Side-chain changes in a minibinder against a STAS domain

The binder covers a largely helical surface on its target, a STAS domain-containing protein from Streptomycetaceae. Leucines, valines and threonines make up much of this patch, with several charged residues among them.

Target sequence: MKAETVRAGDALVCSFTGDMVLDSEPVAARALDAALVRRPALLAVDLAGVELFTCTGLNLLLAARRRALDIGIPLVLVAPSGRTLRVLELTGTAALFPVHPTVEDALRHRPLPAPRPDGG

Starting binder, 90 residues: SKKKKYTEKEIEKLAKEAEKGDPEAVKKYVKAVAESDSKDNGLMAIIVHVGLKEEDEKAHAKDGLKYVDKANIPEELREKYKKKIEKYLN

Modelled complex:
């Protein structure tokens, strides 16, 4: 697996290529964690290049979502494959993630400018 | 979302129902884990059993075995999940 993070204005786009499985979990987890530490206004997780997506991939997305919620960063998915969507649907987690067909679409429909800063 | 939305006991109950393989029980369990501070990752092995047995089944089972070995779950539960997943590799 390869991970690439690109800044797009005040957003970050994490793009993954390859299988999202246990052997690739450290690469994916480090990339998502590093992006969240930068506190972008939006984190777009680009899954267009992801082939096999297992329970490992689901756990990675749920963990990233949980952390993003805790620190007030919107997290969206971009271009998940049919194999990825099937895992999300069968587990009932599809509704937890906003999905966009392209990075451009995700950036165009981003939430309000500031992360959710409770009182801060 | 919220910390401690579900008690550990409530999550354990949902896990036992999900282990029976009912798709709706699996969805309830996964949602509860996603909305809680629980770090119970054993459920992911169950998802391989129930939801994906028709496509890529062996690839999911192989990865699920590795996942269960690393998961932060009690040893008794780990052995239970490993046995359930191994039958998809025969």

All structures and binding outcomes here are computed predictions, not measurements. Each mutant is made from, and compared with, the best design so far, called the reference. Residues belong to the binder unless identified as the target's.

The predicted interface after K31→L is more stable. In helix 2, K31 has no steady contact, whereas leucine lies against target G92 and L96, probably giving that nonpolar patch a better partner. This mutant becomes the reference.

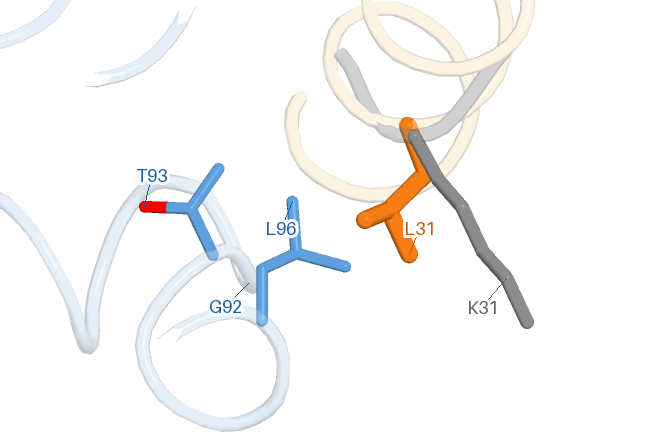
K31→L beside target G92, T93 and L96, with the old side chain gray, the new one orange and target residues blue. Throughout, dashed lines are the polar contacts of just the one model drawn; the text counts only contacts that most of the models share.

The mutant with S36→W, L52→R and D63→H is classed as strongly affinity-reducing in the prediction. In the reference, S36 grazes target R66, L52 meets target L90, and D63 hydrogen-bonds to target T54, T56 and the L22 backbone. The mutant cannot be placed reliably, so its contacts are unknown. Charging a nonpolar contact or disturbing those bonds could each be costly. The reference stays.

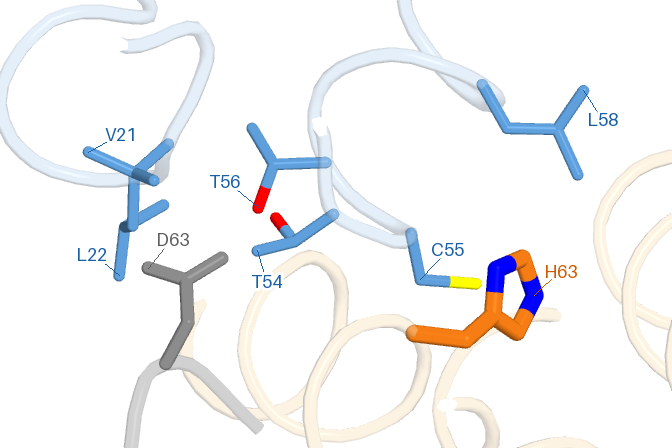
D63→H, laid onto the reference pose, with target V21, L22, T54, C55, T56 and L58.

Were the binder to take on V30→L, V48→L and D56→V, the expected result would be a large loss of binding. L30 reaches target T93 as well as T91, position 48 shifts from target T91 to C55, and V56 gives up a salt bridge to target R83. The larger leucines may disturb the fit of helices 2 and 3. None is kept.

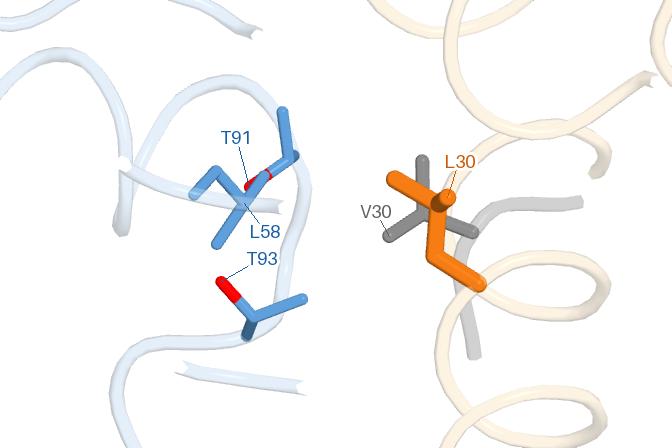
V30→L with target L58, T91 and T93.

After H49→F, the binder is predicted to hold the target about as tightly as the reference does. H49, in helix 3, touches target T54 and C55 and hydrogen-bonds to the latter's backbone. Phenylalanine makes no lasting contact, suggesting that these interactions add little overall. H49 stays.

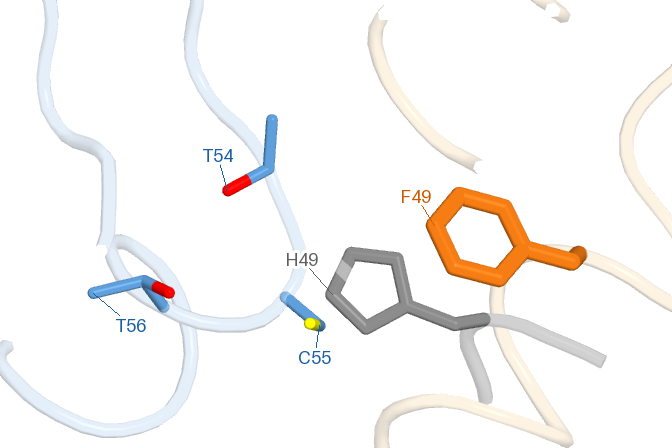
H49→F with target T54, C55 and T56.

Introduced together, G51→K, K53→V and D56→G improve the computed affinity. Positions 51 and 53 have no steady contact before or after, and loop residue 56 loses its hold on target L52 and R83. Elsewhere some contacts form and others break, leaving the gain without a clear explanation. All three changes enter the reference.

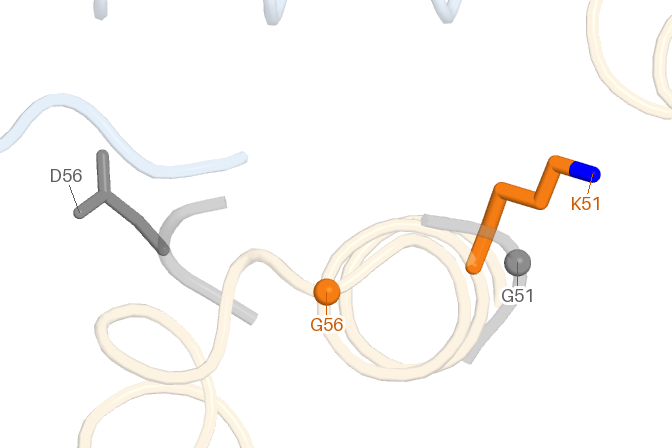
D56→G and G51→K, with the old binder laid onto the new pose and no target residue near enough to draw.

The mutant carrying N41→L and M44→I shows reduced predicted binding. Loop residue N41 only brushes target N59, while leucine spreads over target L58, N59 and L62. Position 44, however, nearly loses target C55. A β-branched isoleucine may fit helix 3 less well than flexible methionine, offsetting the new contacts. Both changes are dropped.

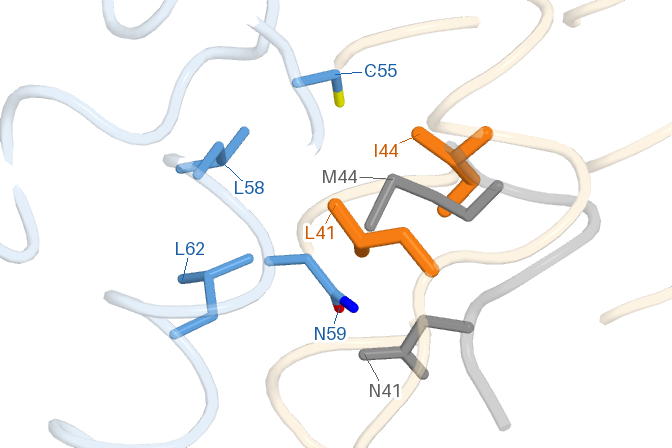
N41→L and M44→I with target C55, L58, N59 and L62.

With Y67→E and L77→K, the modelled interface is more stable. In helix 4, glutamate keeps the tyrosine's contact with target L22 but hydrogen-bonds to target T56 instead of N59. Position 77, in helix 5, stays out of steady contact. The new bond may help, though neither change is tested alone. The pair is carried forward.

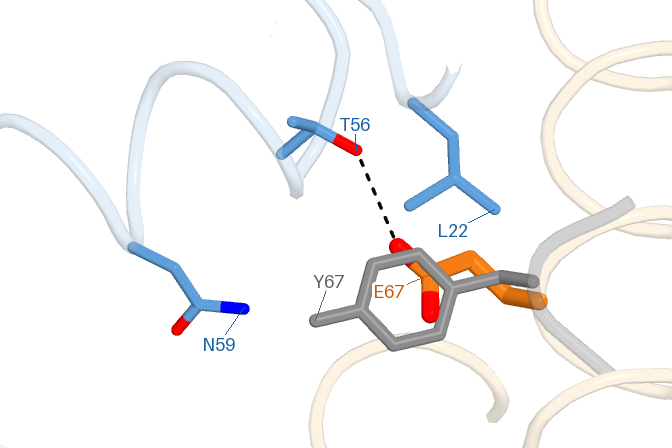
Y67→E with target L22, T56 and N59.

The combination of N41→G, D63→E and E67→Y is predicted to be affinity-neutral. Position 41 has little contact to lose. E63 keeps the bond to the target L22 backbone but loses that to target T54, while Y67 bonds to both side chain and backbone of target T56. Gains and losses may cancel, and tyrosine at 67 appears acceptable in this setting. The reference is unchanged.

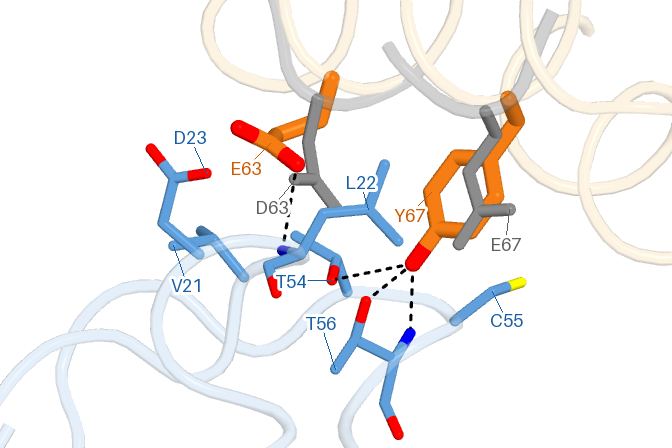
D63→E and E67→Y with target V21, L22, D23, T54, C55 and T56.

Adopting K27→E, A59→T and D63→N would bring a large loss of predicted binding. E27 lacks the lysine's contact with target L90, T59 remains marginal, and N63 preserves the aspartate's hydrogen bonds and adds one to target T56. With so much retained, charge reversal at 27 or charge removal at 63 is a possible cause. The mutant is set aside.

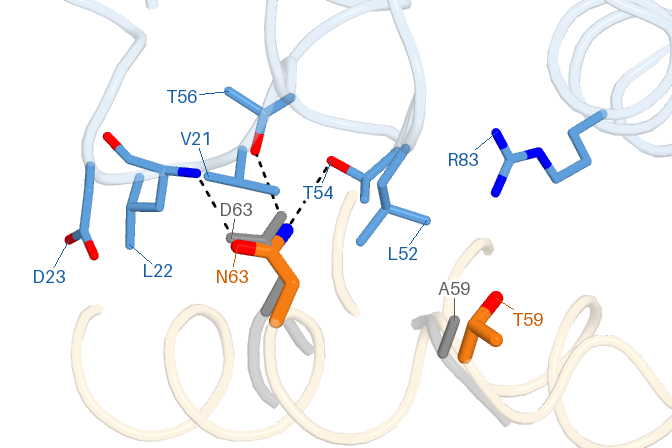
D63→N and A59→T with target V21, L22, D23, L52, T54, T56 and R83.

Following V30→T and H60→V, the binder's expected grip is about that of the reference. Threonine, shaped like valine, still meets target T91. V60 keeps target T54 but releases target L52, so a smaller residue seems tolerable at this point in helix 4. Neither change is adopted.

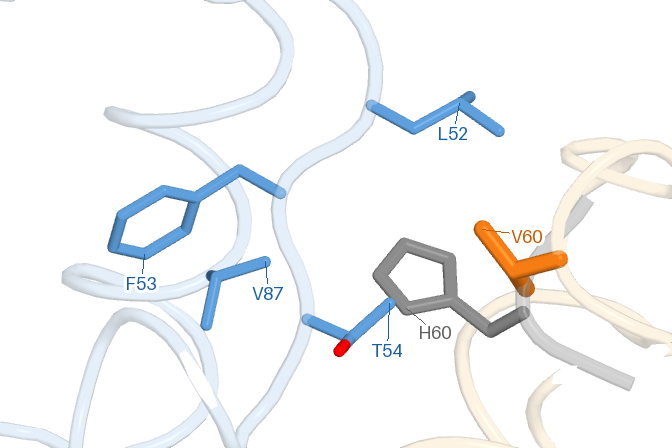
H60→V with target L52, F53, T54 and V87.

Together, S1→H, K51→Y and H60→F give a severely compromised computed affinity. Position 1 has no steady contact, and Y51 rests on target L90, as K51 now does in the reference. F60 extends beyond target L52 and T54 to F53, R83 and V87, while binder L52 loses target V87 and E55 loses its salt bridge to target R86. The new rings may win space at their neighbors' expense. The reference stands.

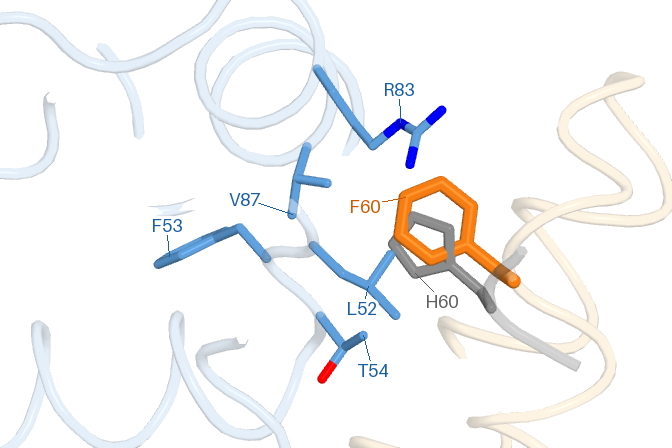
H60→F with target L52, F53, T54, R83 and V87.

The K27→F mutant shows weaker modelled binding. Lysine lies along target L90, T91 and G92, whereas phenylalanine sits over target G92 and T93. Nearby, V30 loses target T91 and L31 loses target T93. A flexible chain seems to suit this stretch better than a rigid ring, and K27 is retained.

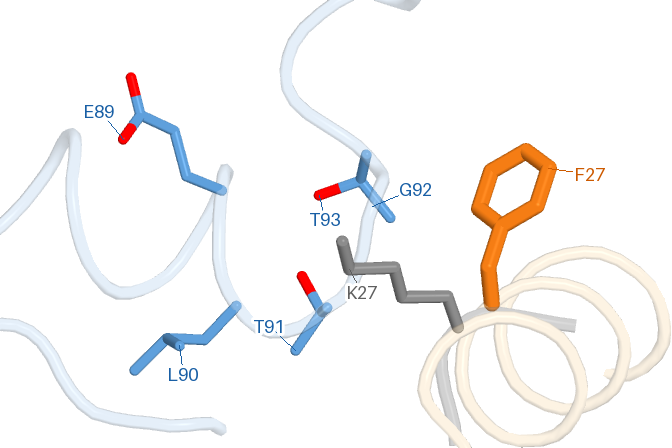
K27→F with target E89, L90, T91, G92 and T93.

The interface after A59→D and K66→Y is predicted to be far less stable. D59 turns a faint contact with target R83 into a salt bridge. Y66, however, trades the lysine's bridge with target D23 for contact with target L22, which E67 and K70 both lose. This disruption along helix 4 plausibly outweighs the new ion pair. Neither change is kept.

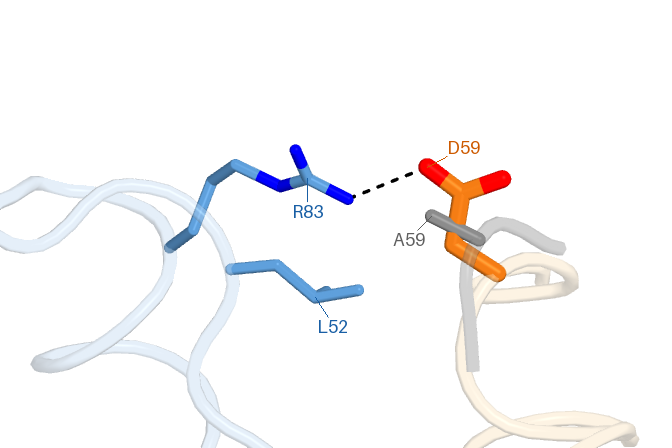
A59→D with target L52 and R83.

For E55→L with H60→A, the computed classification is affinity-neutral. L55 forfeits the salt bridge to target R86, and A60 scarcely reaches the histidine's partners, target L52 and T54. Neighbors may compensate, since E57 and A59 now meet target L52 and E57 pairs with target R83. The reference remains.

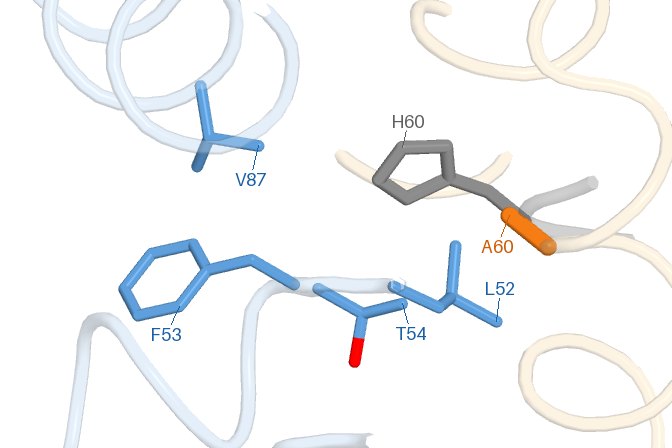
H60→A with target L52, F53, T54 and V87.

Were A45→L, E57→D and E67→K added, binding would be expected to fall. L45 keeps target C55 and adds N59, but the shorter D57 leaves target R86. K67 loses the hydrogen bond to target T56 and most of the contact with target L22. These losses probably exceed the gain, and the mutant is discarded.

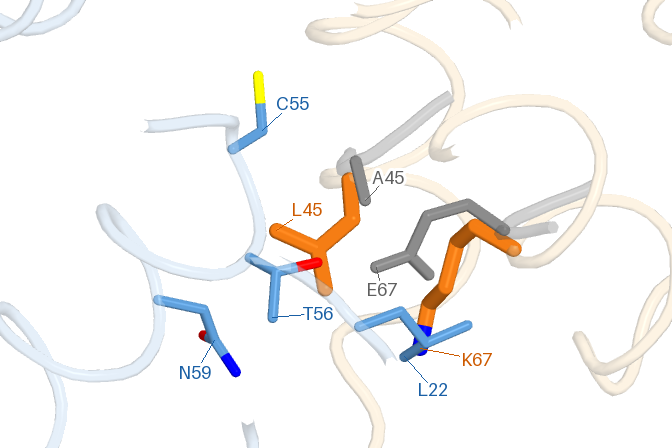
A45→L and E67→K with target L22, C55, T56 and N59.

After K3→Y, K27→N and L31→F, the binder is predicted to hold on far more loosely than the reference. Y3 loses the salt bridge to target D70, N27 keeps target T91 but not L90 or G92, and F31 keeps target L96 but not T93. V30 also leaves target T91, suggesting a poorly seated helix 2. The changes are not kept.

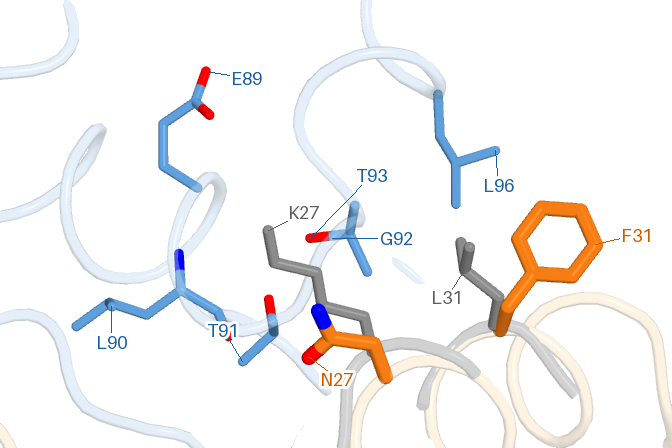
K27→N and L31→F with target E89, L90, T91, G92, T93 and L96.

The best design overall carries K31→L, G51→K, K53→V, D56→G, Y67→E and L77→K. It is predicted to bind far better than the start, with a confidently modelled interface.

Final sequence: SKKKKYTEKEIEKLAKEAEKGDPEAVKKYVLAVAESDSKDNGLMAIIVHVKLVEEGEKAHAKDGLKEVDKANIPEEKREKYKKKIEKYLN

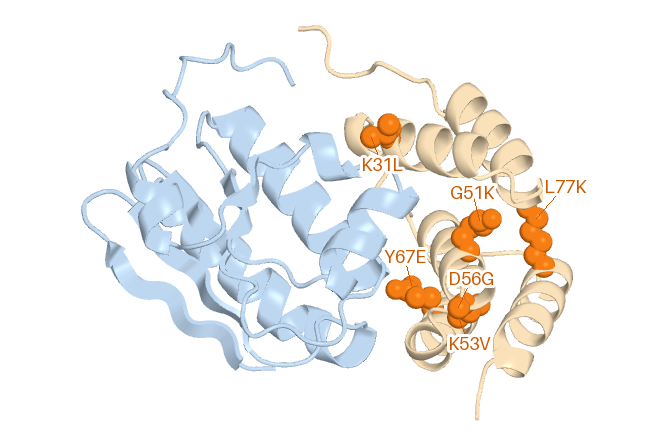
The final complex, with the target pale blue, the binder pale orange and side chains that differ from the start as orange spheres.

The predictions favor a binder that covers the target's L90 to L96 stretch without excess bulk. In helix 2, this means leucine at 31, the only improvement isolated by a single change, a long, flexible lysine at 27, and a compact residue such as valine or threonine at 30. Helix 3 continues the nonpolar surface, with V48 against target C55 and T91 and binder L52 against target V87 and L90.

In helix 4, they favor polar partners: an acidic residue at 63 to accept a hydrogen bond from the target L22 backbone, lysine at 66 opposite target D23, and glutamate or tyrosine at 67 to bond with target T56. Positions 49 and 55 appear tolerant, and 60 accepts smaller side chains. The predictions disfavor phenylalanine at 27. Less certainly, because these changes come in groups, they disfavor leucine at 30 or 48, phenylalanine at 31 or 60, arginine at 52, lysine at 67, and loss of charge at 63 or 66. Above all, they favor new contacts that leave neighboring side chains well seated.